# Nanobody variants against an Xcc1710-like domain-containing protein

The target was an Xcc1710-like domain-containing protein from Burkholderiales, possibly a single domain of it. Its binding site spanned strands, helices and adjoining loops, mixing hydrophobic patches with charged side chains.

Target sequence: MKLQPDNSGAHQGITAYGSAFVEVNGIRYTHSIIVMPEGPVRAWPAPSFAALTHACFQDLIQTLSGSAMIELLLFGSGARLRFPSPQLMTPFVERNIALETMDSHAACRTYNILAAEGRRVAAALLVGPDA

Starting nanobody (VHH) sequence: QVQLVESGGGVVQPGRSLRLSCAASGFTESDLSNGWYRQAPGKQRELVASIFVFIDQINYADSVKGRFTISRDNSKNTMYLQMNSLKPEDTAVYYCAKRVFLYSGGVYQYWGQGTQVTVSS

Predicted starting complex, target first:
């Protein structure tokens, strides 16, 4: 699906997605990624929902700590809405980062809207054939 | 003061319908999502239906898909849950919930007090 992000307040916009990819500013990614309005798209070593570990979310927090204070993390759970275990979410609560879980395509659409509104939002998206 | 008030619960026979309402008042913050949850005796509270407001995407628990319909009337600040073909397994306290962006920053989830739904002969 092609998207038309409003770039007035955001540097990174999601421009397309399909069953196994997400495209940011015209660049296609076939693996899980972290997208923020400022800074480069980061790889997220989380190949699928079933493979999620504490280490995956520690990597995500490390990435978020290098940017402006993020108030909301959109977790794209892949092809279906699936909720991570509460234990994986503890570090986000401790940092006052709210988490909203969506399927990855819903997260792409929501990210574009919130980023265009100037919200401090990040998207961590499960992407790929096993996502 | 923000407030969520559920109504429309009651006792009905299996196969009948109920419509729950959730009236929201005092909210000035932007909605992120709205939803209905339920908690049966001895069980954890579970999601029944939700709306992701910015993309208007509706989600249902598998156990209610095809029988329940969530909707909103923004002119009345009211969310609805139409519950058809009710089963004894649907017996629970039903709660509406609203997640919002706070003016102070961050996201918060508000809950209503709940309304009882009992499905029995």
């Amino acid at each position: 699906m092609k998207l038309q992000p409003d770039n007035s307040g955001a540097h990174q916009g999601i421009t397309a997605y399909g069953s196994a990819f997400v495209e940011v500013n015209g660049i296609r990614y076939t693996h899980s990624i972290i997208v923020m309005p400022e800074g480069p798209v980061r790889a997220w070593p989380a190949p699928s929902f079933a493979a999620l570990t504490h280490a995956c979310f520690q990597d995500l927090i490390q990435t978020l700590s290098g940017s402006a204070m993020i108030e909301l993390l959109l977790f794209g759970s892949g092809a279906r809405l699936r909720f991570p275990s509460p234990q994986l979410m503890t570090p986000f609560v401790e940092r006052n980062i709210a988490l909203e879980t969506m399927d990855s395509h819903a997260a792409c659409r929501t990210y574009n809207i919130l980023a265009a509104e100037g919200r401090r939002v990040a998207a961590a998206l499960l992407v790929g054939p096993d996502a | 003061q923000v407030q969520l008030v559920e109504s429309g619960g009651g006792v009905v026979q299996p196969g009948r319908s109920l419509r729950l309402s959730c009236a929201a008042s005092g909210f000035t913050e932007s909605d992120l999502s709205n939803g209905w949850y339920r908690q049966a005796p001895g069980k954890q509270r579970e999601l029944v239906a939700s709306i992701f407001v910015f993309i208007d995407q509706i989600n249902y628990a598998d156990s209610v898909k095809g029988r329940f319909t969530i909707s909103r009337d923004n002119s009345k600040n009211t969310m609805y849950l139409q519950m058809n073909s009710l089963k004894p397994e649907d017996t629970a306290v039903y709660y509406c919930a609203k997640r919002v962006f706070l003016y102070s920053g961050g996201v918060y989830q508000y809950w209503g007090q709940g309304t009882q739904v009992t499905v029995s002969s």

Residues are numbered sequentially along each chain, without an antibody numbering scheme. All structures were predicted, and every binding outcome was computed from them rather than measured. Each candidate was made from the current lead, initially the starting design.

## F101Y and G105Y

In the binder's CDR3, Phe101 lay against target Glu71, Leu72, Leu114 and Arg119, while Gly105 grazed target Glu71 and Arg120. The candidate was predicted to perform far worse than the current lead. It could not be placed reliably on the target. A hydroxyl among leucines or a ring in place of glycine may have been hard to accommodate.

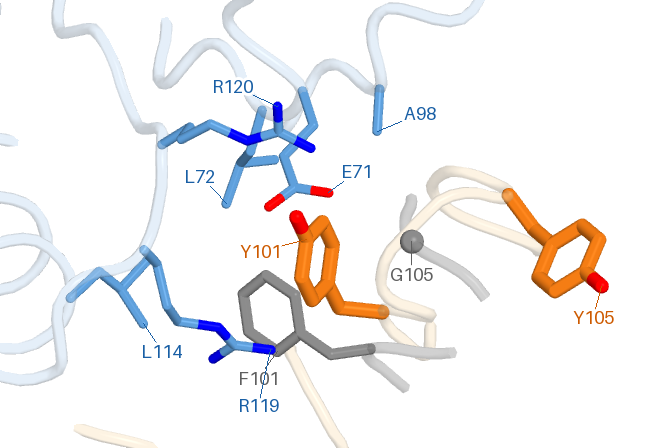
F101Y and G105Y, with old side chains in gray, new ones in orange, and target residues including Glu71, Leu72, Leu114 and Arg119 in blue. Dashes in these pictures mark polar contacts in a single prediction; only those that persist from model to model count as bonds in the text.

## F54L

Phe54, in the binder's CDR2, rested on the target's helical Ile113 and Leu114. With F54L, predicted affinity increased, and the candidate became the current lead. Leucine kept both contacts, and binder Phe52 gained one with target Ala106. The smaller hydrophobic side chain may have let CDR2 settle better against the helix.

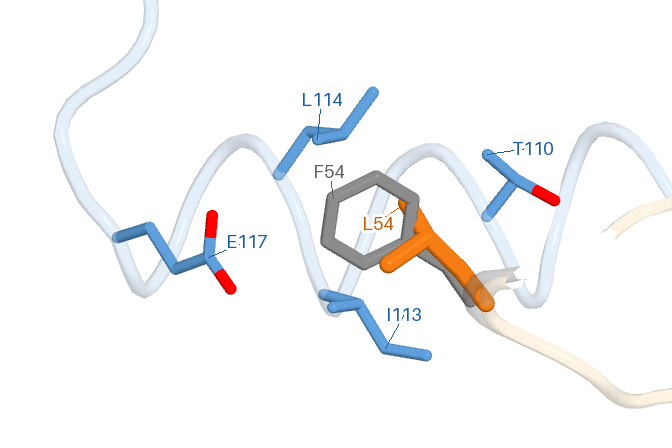
F54L beside target Thr110, Ile113, Leu114 and Glu117.

## S33N and I55Y

The binder's CDR1 Ser33 hydrogen-bonded to target Glu100, and its CDR2 Ile55 touched target Ala106 and Arg109. The computed result was a large loss of binding relative to the current lead. No dependable pose emerged. Asparagine may have spoiled the hydrogen-bond geometry, or tyrosine may have crowded the helix.

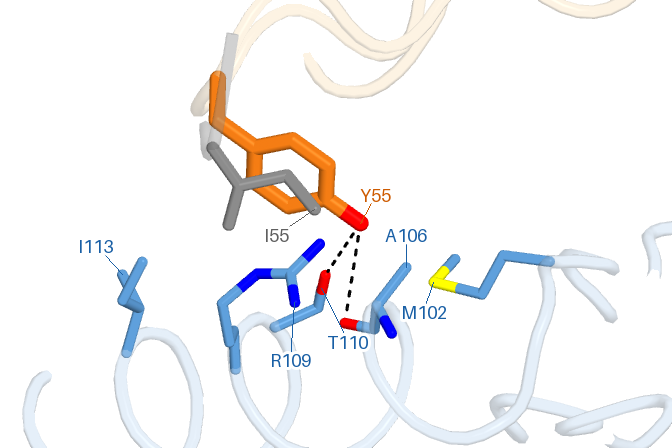
I55Y among target Met102, Ala106, Arg109, Thr110 and Ile113.

## Q57G and Y103P

Binder Gln57, in CDR2, hydrogen-bonded to the target's loop residue Asp103, whereas binder Tyr103, in CDR3, had no consistent partner. Following these changes, the complex was predicted to be less stable. Neither new residue held a target contact, and binder Phe52 lost target Ala106, although binder Phe101 gained target Glu71. The missing hydrogen bond was a plausible cause, but glycine and proline can also alter loop shape.

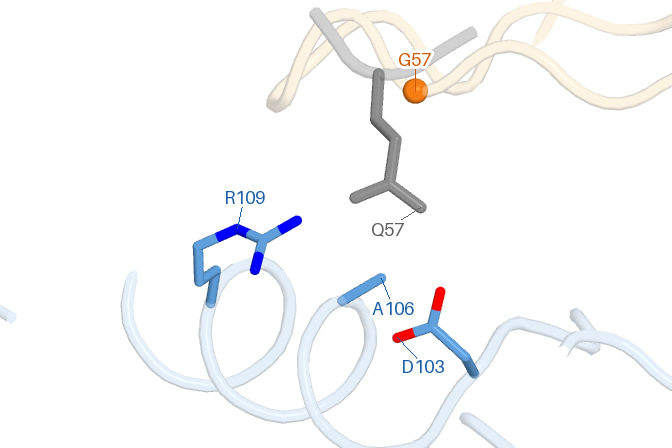
Q57G near target Asp103, Ala106 and Arg109.

## L54Y and I55R

Binder Leu54 sat on target Ile113 and Leu114, and its neighbour Ile55 on target Ala106 and Arg109. Of the current lead and this candidate, the better predicted binder was the lead, by far. The pose shifted: Tyr54 met target Leu72 and Ala98 and hydrogen-bonded to Glu100, while Arg55 only brushed target Glu71 and Asn96. Binder Leu32, Phe52 and Gln57 lost target Glu100, Ala106 and Asp103, respectively. Added bulk, or repulsion from target Arg109, may have driven CDR2 off the helix.

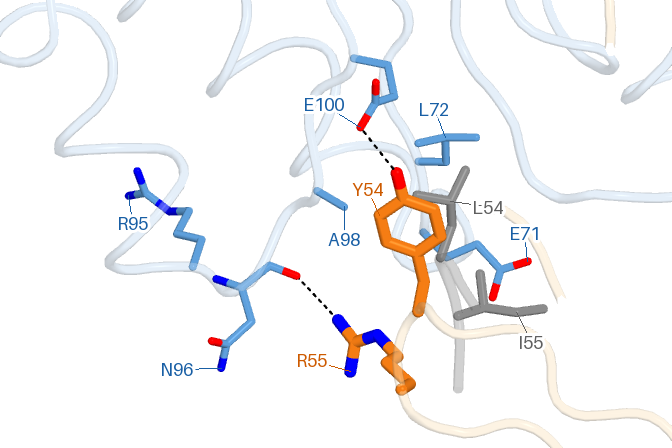
L54Y and I55R, with the old binder laid onto the new pose, near target Glu71, Leu72, Asn96, Ala98 and Glu100.

## F52L and I55E

The binder's CDR2 Phe52 spanned target Leu81, Met102 and Ala106, and binder Ile55 touched target Ala106 and Arg109. Swapped into the current lead, the changes severely impaired predicted binding. Glu55 kept both partners and formed a salt bridge with Arg109, but Leu52 reached only Met102.

Binder Leu47 and Leu54 lost target Phe83 and Ile113, respectively. Binder Asn59 and Phe101 picked up target Phe83 and Glu71, and binder Leu102 made a backbone hydrogen bond to target Arg119. These gains apparently could not make up for the reduced hydrophobic packing.

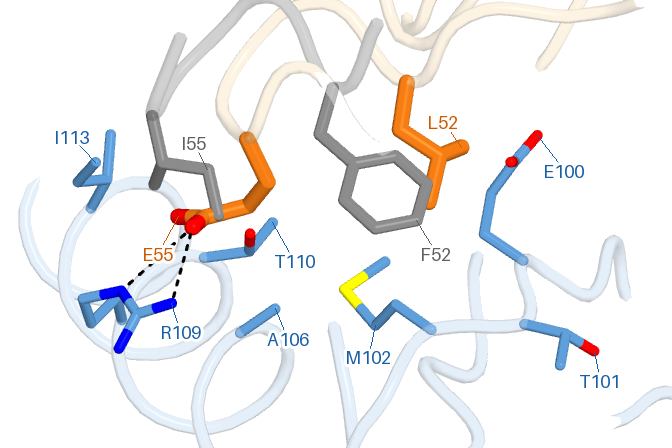
I55E and F52L beside target Met102, Ala106, Arg109 and Ile113.

## L32V and V107K

On the target's strands, binder Leu32 (CDR1) touched target Leu72 and Glu100, and binder Val107 (CDR3) touched target Leu72 and Ala98. In the predictions, the candidate performed far worse than the current lead. Val32 kept its partners, but Lys107 found no lasting one, and binder Tyr108 moved onto target Leu72, Ala98 and Leu99. Hydrogen bonds from binder Arg99 to target Leu99 and from binder Gly106 to target Glu71 disappeared. This suggested that lysine suited the hydrophobic patch poorly, though L32V may have contributed.

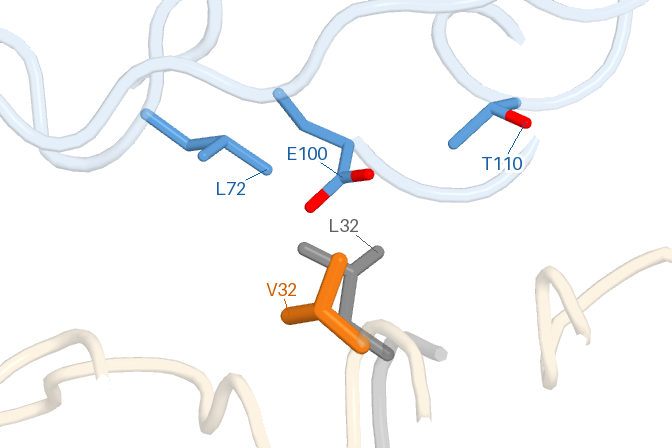
L32V near target Leu72, Glu100 and Thr110.

## I55F and R99I

Binder Ile55 lay on target Ala106 and Arg109. Binder Arg99, in CDR3, hydrogen-bonded to the backbone of target Leu99 and formed a salt bridge with target Glu100. With both changed, computed affinity fell far below that of the current lead. The binder's position was uncertain. Isoleucine cannot supply either polar interaction, and phenylalanine may have been too bulky for the helix surface.

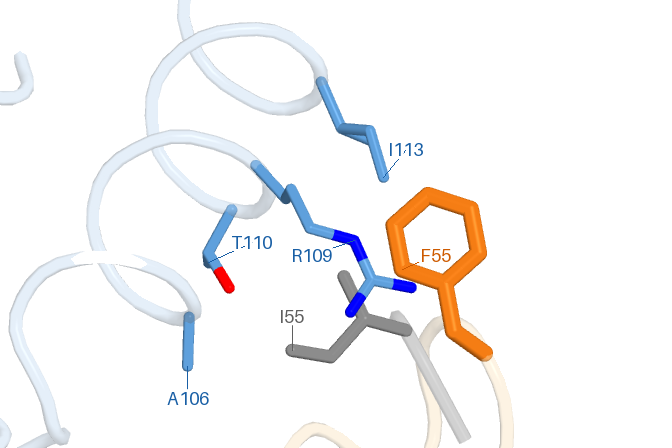
I55F, with the candidate laid onto the earlier design's pose, beside target Ala106, Arg109, Thr110 and Ile113.

## N34M and R99K

The binder's CDR1 Asn34 made no regular target contact, while its Arg99 engaged the target's Leu99 backbone and Glu100. The result was a gain in predicted binding, and both changes were carried forward. Lys99 kept the hydrogen bond and salt bridge and also packed against Glu100, and binder framework Gln44 reached target Pro86. Met34 had no consistent partner. Lysine may have fitted this strand better, although methionine could have helped indirectly.

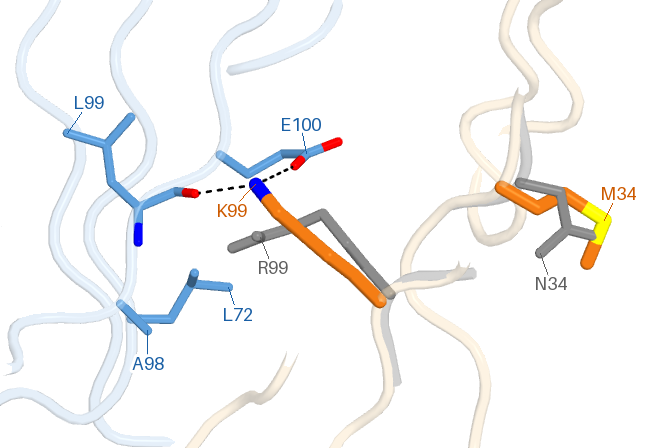
R99K and N34M, with target Leu72, Ala98, Leu99 and Glu100.

## N59H and V107Y

Binder Asn59, in CDR2, touched the target's loop residue Leu81, and binder Val107 covered target Leu72 and Ala98. Following the changes, the modelled complex was much less stable than that of the current lead. No pose was trustworthy enough to show new contacts. Both changes introduced larger, ring-bearing side chains, and either might have caused crowding.

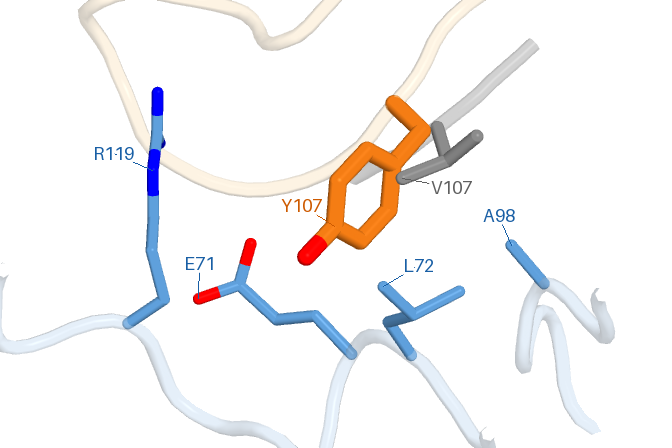
V107Y near target Glu71, Leu72, Ala98 and Arg119.

## Q57L and K99R

Binder Gln57 hydrogen-bonded to target Asp103 and Arg109, and binder Lys99 held target Leu99 and Glu100. Between this candidate and the current lead, the lead was predicted to bind better. Arg99 kept the lysine's interactions, but Leu57 merely skimmed target Met102 and Ala106. Binder Gln44 and Phe52 lost target Pro86 and Ala106, respectively, while binder Phe101 gained target Glu71. As with Q57G, lost hydrogen bonding was a likely cost, though the return to arginine may also have mattered.

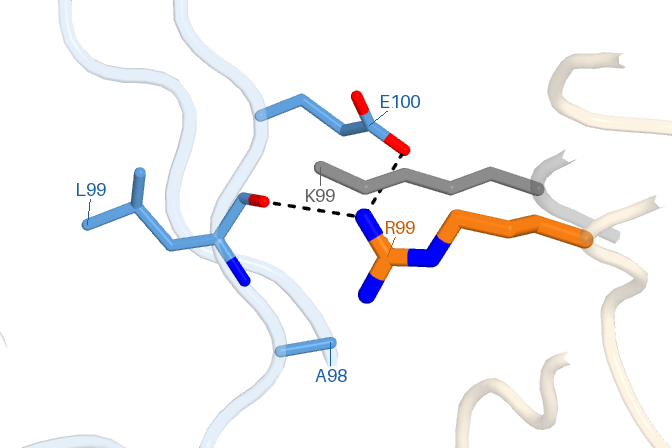
K99R beside target Ala98, Leu99 and Glu100.

## E29S and Y103S

Neither Glu29 in the binder's CDR1 nor Tyr103 in its CDR3 touched the target consistently. Introduced into the current lead, the two serines boosted predicted binding, and both were kept. Neither made a lasting target contact, so the contacts did not explain the gain.

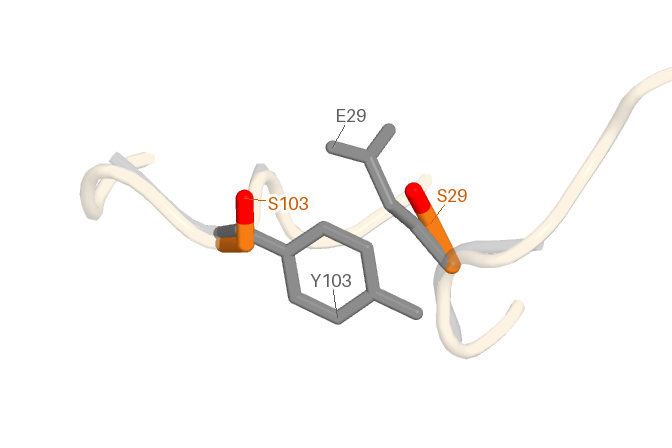
E29S and Y103S, with no target residue close enough to be drawn.

## S33R

Binder Ser33 made a hydrogen bond to target Glu100. The S33R candidate was predicted to perform far worse than the current lead. Arg33 nevertheless lay against Glu100 and formed a salt bridge with it, so the contacts alone did not account for the loss. Binder Lys99 already paired with that glutamate, and the position may have had room only for a small residue, which would also fit the candidate carrying S33N.

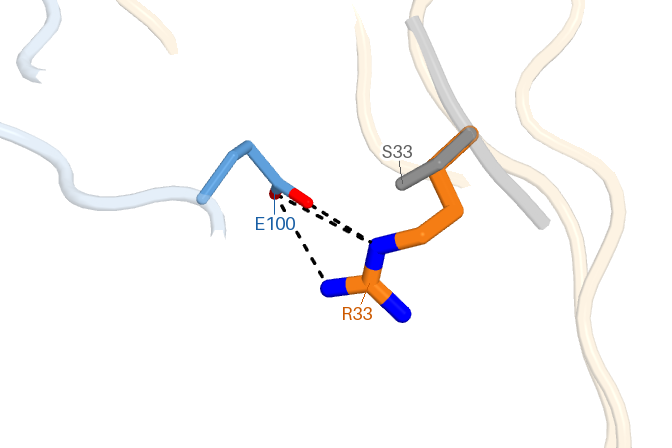
S33R beside target Glu100.

## V107E

Binder Val107 rested on target Leu72 and Ala98. With V107E alone, predicted affinity dropped sharply relative to the current lead. No reliable pose was found. A carboxylate was probably costly to bury on this hydrophobic patch, especially near target Glu71 and Glu100.

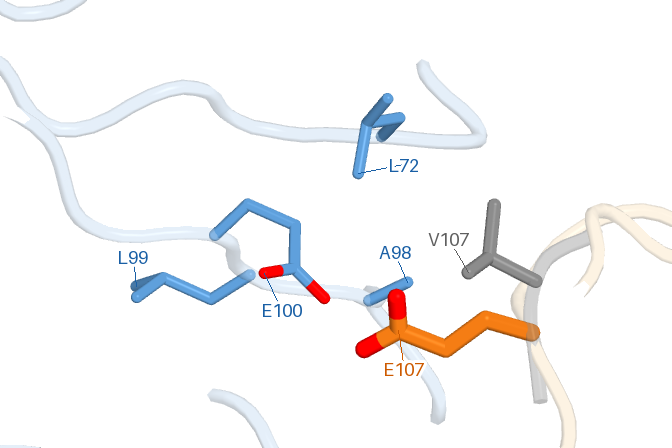
V107E near target Leu72, Ala98, Leu99 and Glu100.

## L54N and F101S

Binder Leu54 contacted target Ile113 and Leu114, and binder Phe101 contacted target Leu72, Leu114 and Arg119. The predicted result was a large loss of binding relative to the current lead. The candidate had no well-defined placement. Small polar side chains probably removed hydrophobic cover around target Leu114, though the two effects could not be separated.

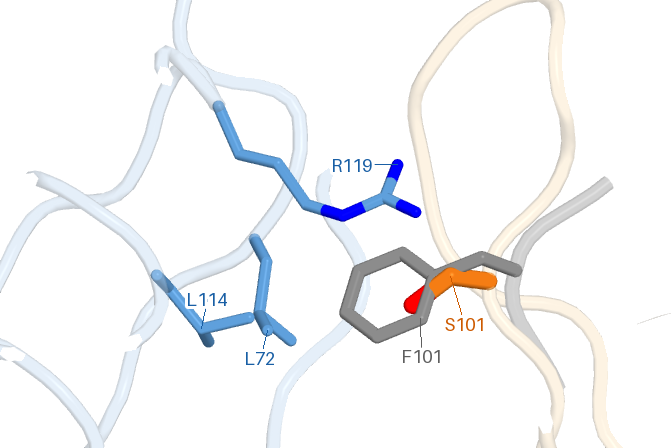
F101S, with the candidate laid onto the earlier design's pose, near target Leu72, Leu114 and Arg119.

## I55V and V107F

Binder Ile55 touched target Ala106 and Arg109, and binder Val107 touched target Leu72 and Ala98. After these changes, the complex was predicted to be far less stable than that of the current lead. Val55 retained only Arg109, and Phe107 only Leu72. Binder Phe52 exchanged target Ala106 for Glu100, and binder Phe101 lost target Leu72. Both replacements were hydrophobic, which suggested that size and shape also mattered at one or both positions.

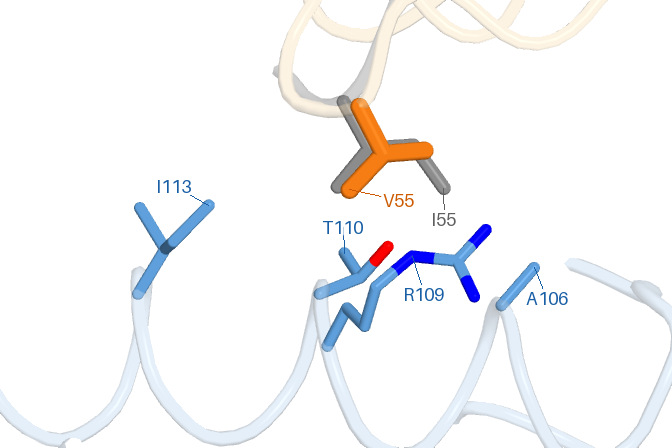
I55V beside target Ala106, Arg109, Thr110 and Ile113.

## The design with E29S, N34M, F54L, R99K and Y103S

The best design overall carried these five changes. It ranked far above the start in predicted binding, and its interface was modelled with confidence.

Final sequence: QVQLVESGGGVVQPGRSLRLSCAASGFTSSDLSMGWYRQAPGKQRELVASIFVLIDQINYADSVKGRFTISRDNSKNTMYLQMNSLKPEDTAVYYCAKKVFLSSGGVYQYWGQGTQVTVSS

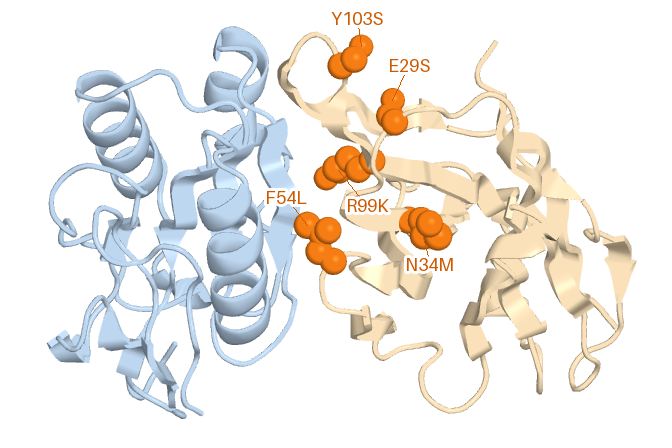
The whole final complex, with the target in pale blue, the binder in pale orange and side chains that differ from the start as orange spheres.

## What the predictions favored

Along the target's helix and nearby loops, the predictions favored a closely fitted, largely hydrophobic CDR2. Binder Phe52 covered target Leu81, Met102 and Ala106, binder Leu54 met target Ile113 and Leu114, and binder Ile55 met target Ala106 and Arg109. Leucine outranked phenylalanine at position 54 in a direct comparison. Binder Gln57 added hydrogen bonds to target Asp103 and Arg109, while binder Leu47 and Asn59 touched target Phe83 and Leu81.

On the strands, they favored hydrophobic binder residues Leu32, Phe101 and a compact Val107 around target Leu72, with the backbone of binder Gly106 bonded to target Glu71. Target Glu100 was best served by the binder's small polar Ser33 and positively charged Lys99, which also reached the target's Leu99 backbone.

The clearest changes to avoid were S33R and V107E, each tested alone. Paired changes argued less directly against replacing binder Ile55, adding bulk or positive charge at 107, making 54 or 101 polar, shrinking 52, or removing the polar groups at 57 and 99. A new salt bridge was not enough in either candidate that gained one, and the predictions favored preserving the existing packing and hydrogen bonds.